A phenylalanine projecting from a helix was the most distinctive residue of the site studied on the target, an ANTAR domain-containing protein from Nocardiaceae. The starting design was an 84-residue minibinder that presented two helices to this surface. Every structure and every statement about binding below came from computational prediction, not from measurement.

Target sequence: MTDNPAAELVTRTTIDRAVGVLIALRGCSPEDAFAELAAHSFRFDVSLVQSARSIVAAARGMDSANGVAGAAMTSAQQDWGSLLADRRDPFGHVA

Starting design: SIFKKILRKIIKKIEKIIDGLEKIINILMGILAGVTNAIEETGSPKNKKSLKKLKRKTIATFYGLIDLIDDLYKIIAELEDLIN

In the starting model, binder residues L32, I59, F62 and Y63 surrounded that phenylalanine, target F34. Binder K55 and D67 formed salt bridges with target D32 and R12, respectively, while binder I66, D70 and Y73 lay along target residues L9 to R12. Each mutant was built on, and compared with, the best design up to that point, called the template. Substitutions always refer to the binder.

## Mutant 1: E15G+Y73N

E15G+Y73N left predicted binding about the same. Position 15, on the binder's first helix, had no stable contact with the target as either glutamate or glycine. On the second helix, Y73 had rested against target L9, and the smaller, polar asparagine gave up that contact, while binder I66 gained one with target T11. The tyrosine's contact therefore appeared dispensable or easily compensated. Neither substitution was kept.

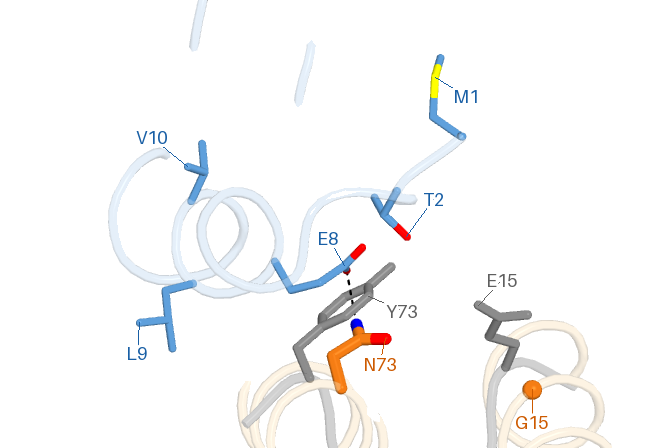
Y73N and E15G are shown with target M1, T2, E8, L9 and V10, with old side chains in gray, new ones in orange and target residues in blue. Each close-up shows one of several predicted models, with close polar atoms joined by dashes; the discussion ignores those that don't recur across predictions.

## Mutant 2: D67L

D67L was predicted to destabilize the complex. D67, on the second helix, had formed a salt bridge with target R12, and with leucine in its place the binder could not be positioned with confidence. Leucine offers neither a charge nor a hydrogen-bond acceptor to an arginine, so the lost pairing was the likely cause. The template retained D67.

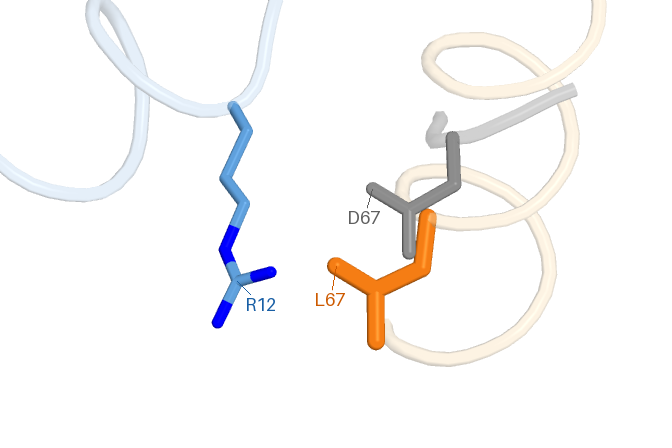
D67L is shown beside target R12.

## Mutant 3: F62W+I66F

The F62W+I66F mutant ranked lower than the template. Both positions lay on the second helix, where F62 had contacted target F34 and I66 had contacted target V10 and R12. No reliable binding mode emerged for the mutant. Two larger aromatic side chains one turn apart may have crowded the interface, although their effects could not be separated. Both were discarded.

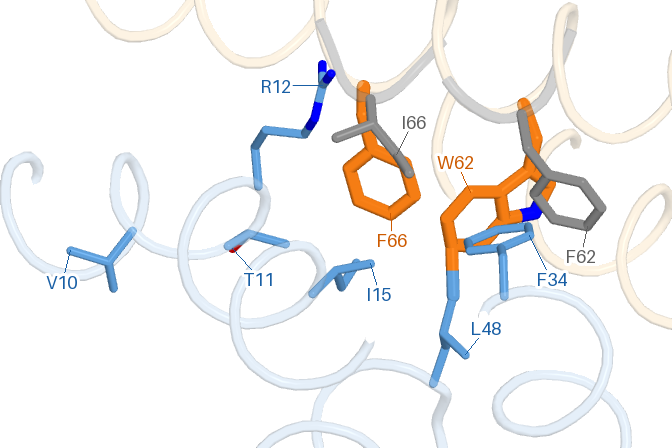
I66F and F62W are shown with target V10, T11, R12, I15, F34 and L48.

## Mutant 4: E15V

With E15V, predicted binding was essentially unchanged. Neither the glutamate nor the valine engaged the target consistently. Together with the glycine tested earlier, this suggested that the interface was indifferent to charge and size at binder position 15. The template stayed as it was.

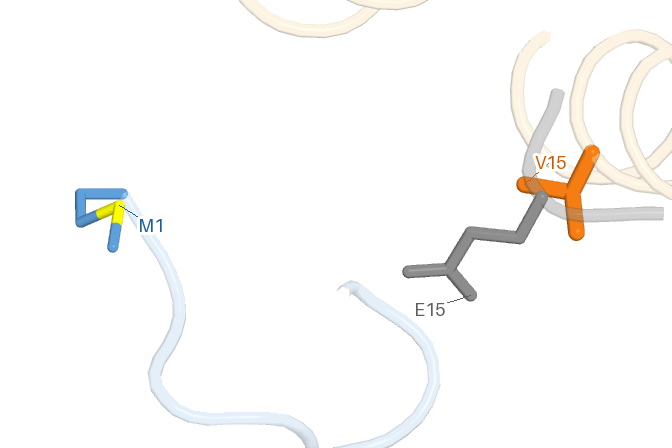
E15V is shown with target M1.

## Mutant 5: Y63M

Y63M ranked level with the template. On the second helix, Y63 had touched target R12, I15 and F34; methionine kept the contacts with R12 and F34 but not with I15. A long, flexible, nonpolar side chain could apparently cover much of the same surface, with no need for the ring or its hydroxyl. As it brought no gain, Y63 was retained.

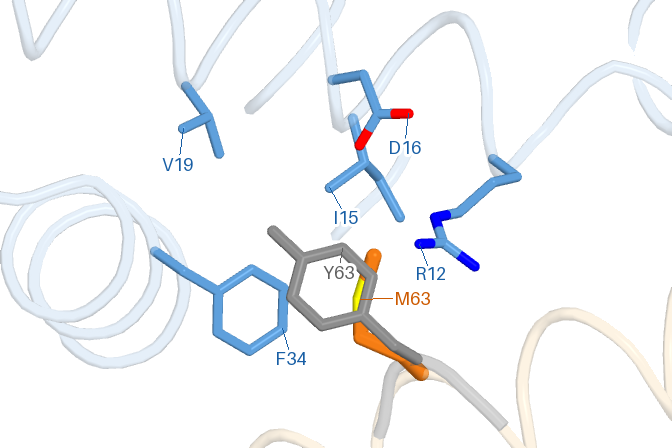
Y63M is shown with target R12, I15, D16, V19 and F34.

## Mutant 6: L32I

Predicted binding was weaker with L32I. L32, on the first helix, had sat against target F34 and A35, whereas the isoleucine mutant had no dependable placement on the target. The two residues are equal in size and similarly hydrophobic, but isoleucine branches closer to the backbone. The result thus pointed to a requirement for shape at this position, and the leucine stayed.

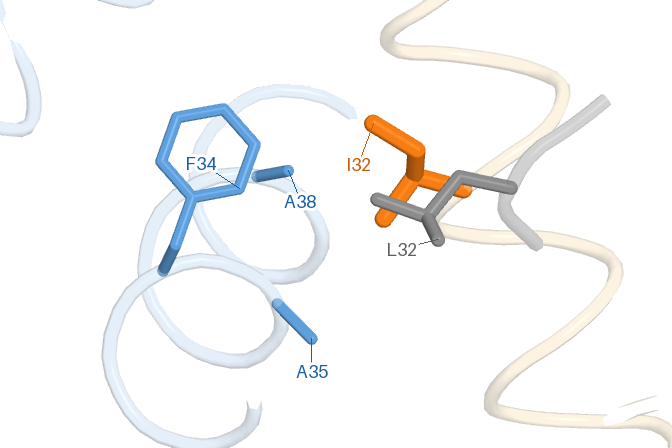
L32I is shown with target F34, A35 and A38.

## Mutant 7: E22D+F62Y

E22D+F62Y ranked lower. E22, on the first helix, had only grazed target V10, and F62 had lain against target F34. How the mutant would sit on the target was uncertain. The tyrosine may have pushed a hydroxyl into a nonpolar patch, but the shorter aspartate, which also favors a helix less than glutamate does, could have contributed. Neither was carried forward.

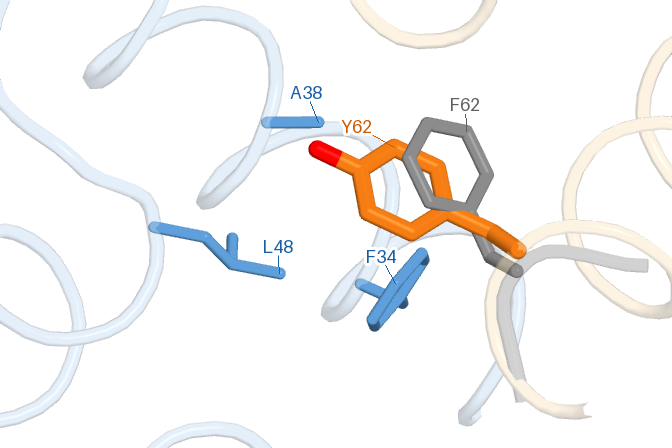
F62Y is shown with target F34, A38 and L48.

## Mutant 8: N26K+M29A

N26K+M29A made predicted binding much stronger. Both positions were on the first helix. N26 had made no lasting contact, whereas the longer, positively charged K26 formed a salt bridge with D45 in a target loop. M29 had leaned on target L48, and the alanine that replaced it lightly brushed target A38 and F42. Elsewhere, binder F62 gained a contact with target A38, and binder I66 gained one with target F34.

These new contacts suggested that removing the methionine's bulk let the helices settle closer to the target, while the lysine added a complementary charge. Neither substitution was tested alone, so the gain belonged to the pair. This mutant became the template.

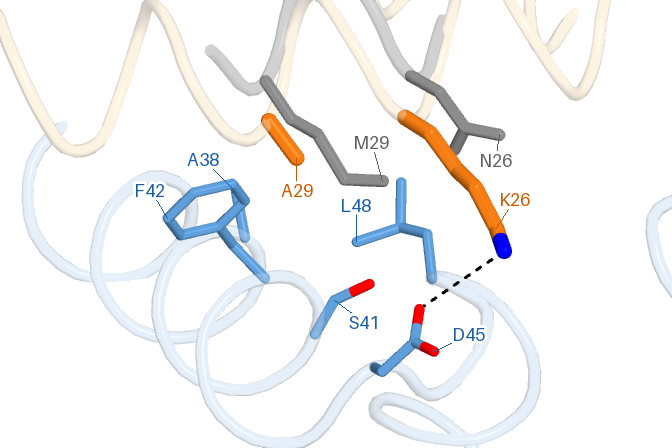
M29A and N26K are shown with target A38, S41, F42, D45 and L48.

## Mutant 9: L32F

On the new template, L32F was predicted to destabilize the complex. The phenylalanine kept the leucine's contacts with target F34 and A35 and also reached target A38. Binder I66 gained a contact with target T11, and binder D70 formed a hydrogen bond to the same residue. However, the contacts of binder F62 with target A38 and of binder I66 with target F34 were lost.

The larger ring may have wedged the binder out of the fit it had just acquired. As with isoleucine, a change of shape at position 32 was unfavorable, and L32 was retained.

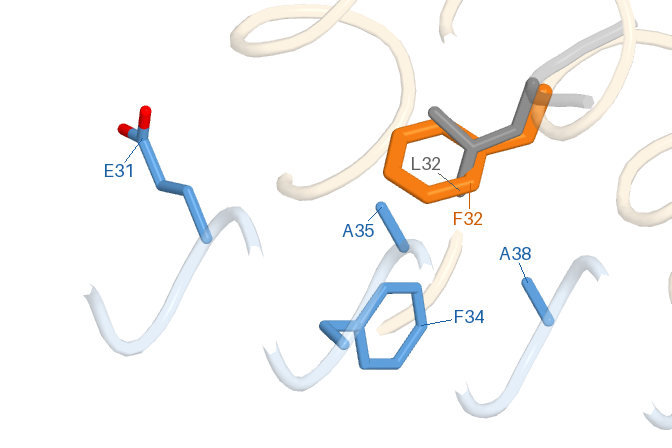
L32F is shown with target E31, F34, A35 and A38.

## Mutant 10: K55W

K55W was predicted to stabilize the complex. K55, on the second helix, had formed a salt bridge with target D32. Tryptophan gave up that bridge and instead lay across target E31, D32 and A35. Its broad ring could cover the small alanine and the aliphatic parts of the acidic side chains, which was probably worth more than an ion pair that water could compete for. The substitution was carried into the template.

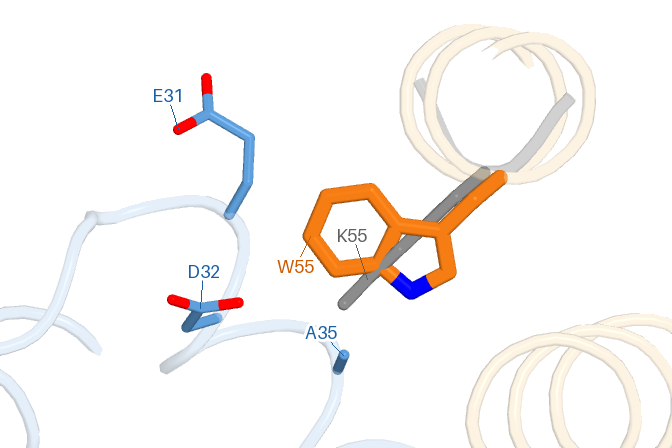
K55W is shown with target E31, D32 and A35.

## Mutant 11: A33L+F62M

The A33L+F62M mutant ranked higher. On the first helix, A33 had contacted target A39, and the longer leucine reached target R43 instead, presumably along the nonpolar stem of the arginine. F62 had by then been touching target F34, A38 and L48, of which methionine kept only F34.

The leucine may have extended the covered surface, and the flexible methionine may have eased a tight fit beside target F34. The latter would agree with the lower ranking of the mutants carrying tryptophan or tyrosine at position 62, but that position was never changed alone. Both substitutions entered the template.

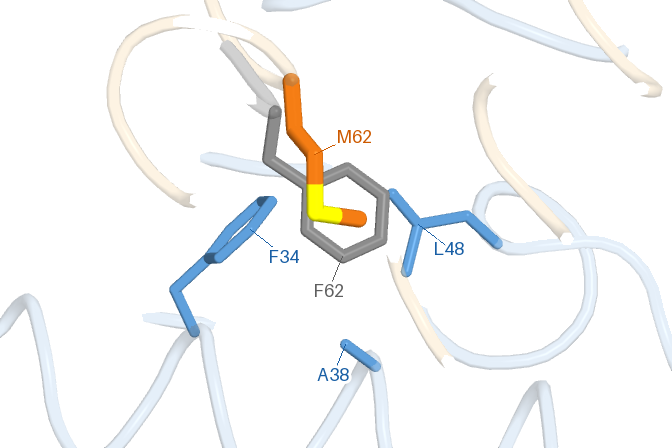
F62M is shown with target F34, A38 and L48.

## Mutant 12: I27V+R56K

I27V+R56K had no clear effect on predicted binding. Position 27, on the first helix, and position 56, on the second, lacked persistent target contacts both before and after. The substitutions were also conservative, preserving a branched hydrophobic residue and a positive charge, respectively. Neither was adopted.

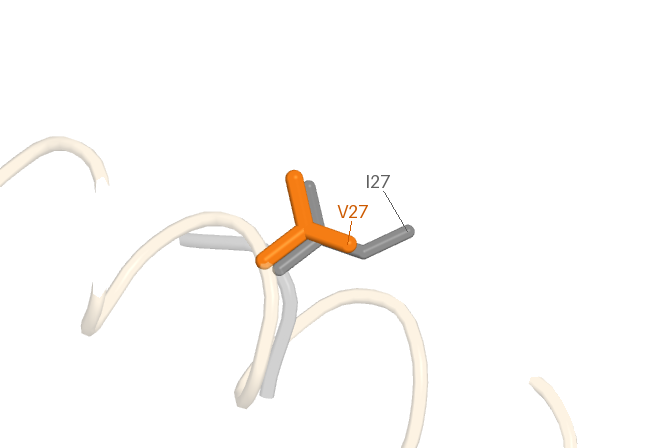
I27V is shown, with no target residue near enough to be drawn.

## Mutant 13: G20A

G20A neither raised nor lowered the ranking appreciably. Position 20, on the first helix, did not engage the target as glycine or as alanine. Alanine generally favors a helix more than glycine does, but any such benefit did not show in predicted binding. The template kept G20.

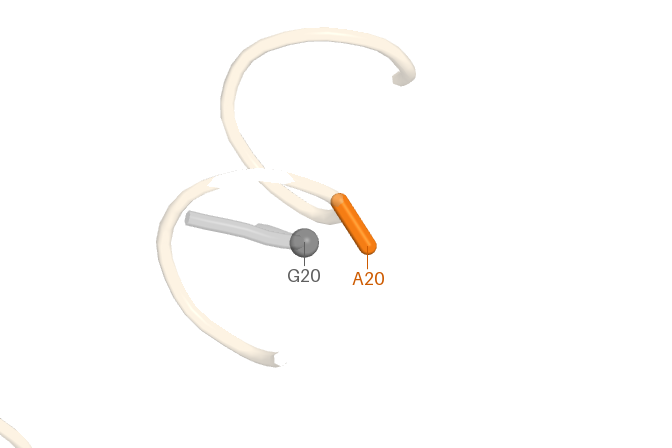
G20A is shown, with no target residue within drawing range.

## Mutant 14: T58I

Predicted binding stayed about the same with T58I. Although position 58 lay on the second helix next to the interface residue I59, neither threonine nor isoleucine held a contact with the target. The added hydrophobicity apparently had no target surface to cover, and the substitution was not kept.

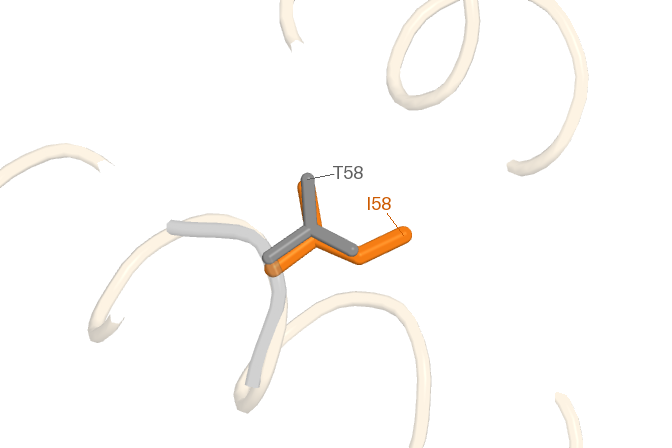
T58I is shown, with no target residue close enough to appear.

## Mutant 15: I27V

On its own, I27V ranked alongside the template. The side chain again made no regular contact with the target, so removing a methyl group had little to disturb at the interface. This agreed with the result for I27V+R56K, and I27 remained.

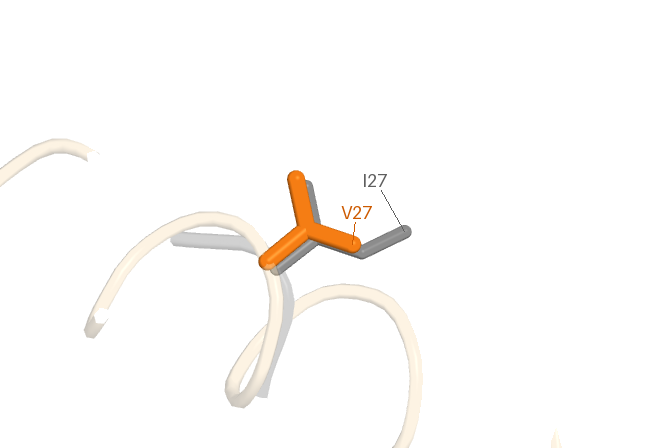
I27V is shown without target residues, as none lay near enough.

## Mutant 16: L33I+Y63T

L33I+Y63T gave weaker predicted binding. Isoleucine at position 33 contacted target A39 and F42 in place of R43, and threonine at position 63 only skimmed target R12 and F34, against which the tyrosine had rested. Binder A29 sat more firmly against target F42 and binder I66 reached target L48, but binder L32 lost its contact with target F34.

The mutant thus loosened its hold on target F34 from both helices. Since methionine had been tolerated at position 63, threonine may simply have been too short, although the isoleucine could also have shifted the fit. Both substitutions were rejected.

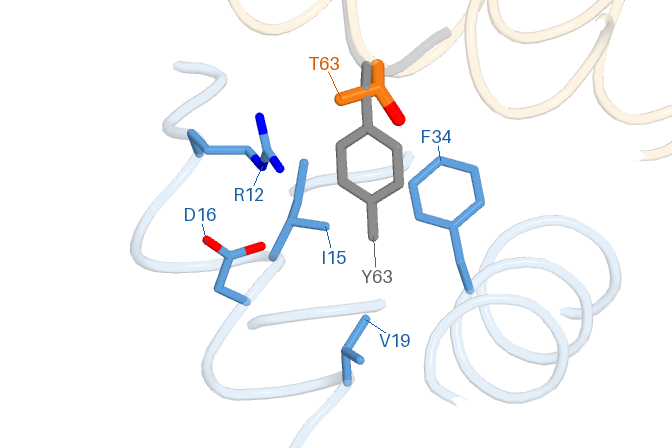
Y63T is shown with target R12, I15, D16, V19 and F34.

## Mutant 17: G20A+T58I

Combining G20A+T58I left the ranking essentially where it was. Neither position had a sustained target contact before or after substitution, and two changes that had been neutral separately were also neutral together. The template was unchanged.

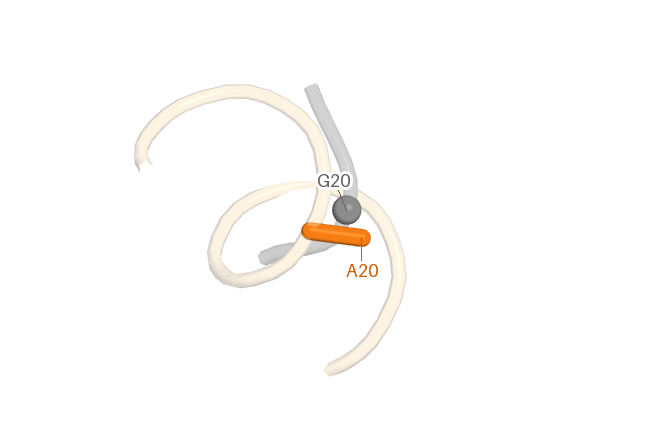
G20A is shown, with no target residue sufficiently close to be included.

## The final design

The best design overall was mutant 11, which carried N26K+M29A+A33L+K55W+F62M. It ranked far higher than the starting design, and its interface was predicted with confidence.

Final design: SIFKKILRKIIKKIEKIIDGLEKIIKILAGILLGVTNAIEETGSPKNKKSLKKLWRKTIATMYGLIDLIDDLYKIIAELEDLIN

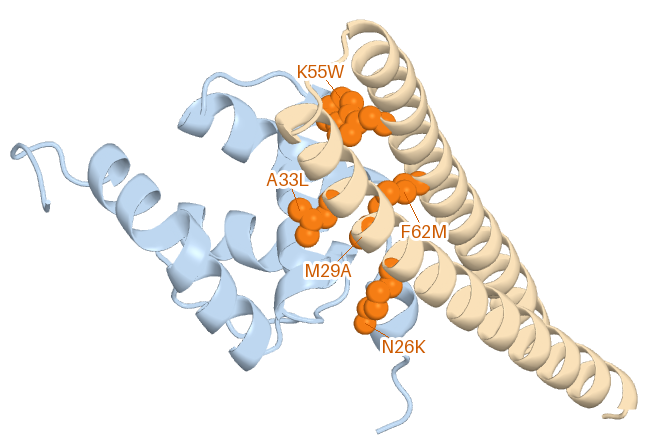
The whole final complex is shown with the target in pale blue, the binder in pale orange and the side chains that differ from the start as orange spheres.

## What the predictions favored

The predictions favored a closely fitted, largely nonpolar cluster around target F34, formed by binder L32, I59, M62, Y63 and I66. Leucine was preferred at position 32, and position 63 accepted either tyrosine or methionine. Along the same target helix, the favored design placed a broad aromatic ring at binder position 55 over target E31, D32 and A35, a small residue at position 29 opposite target A38, and a leucine at position 33 against target R43. Of these three, only W55 was tested alone.

Complementary charges flanked this cluster: binder D67 paired with target R12, and binder K26, introduced together with A29, paired with target D45. Binder D70 touched target T11 and hydrogen-bonded to the backbone of target R12. Binder E22 and I69 met target V10, binder I25 met target L48, and binder Y73 lay against target A6 and A7, with a hydrogen bond to the A6 backbone.

The predictions disfavored replacing the acid at binder position 67 with leucine, and placing isoleucine or phenylalanine at position 32. With less certainty, because the substitutions came in pairs, they also disfavored larger aromatics at positions 62 and 66, isoleucine at 33, threonine at 63 and aspartate at 22. Substitutions at binder positions 15, 20, 27, 56 and 58, which had no stable target contacts, offered no predicted gain.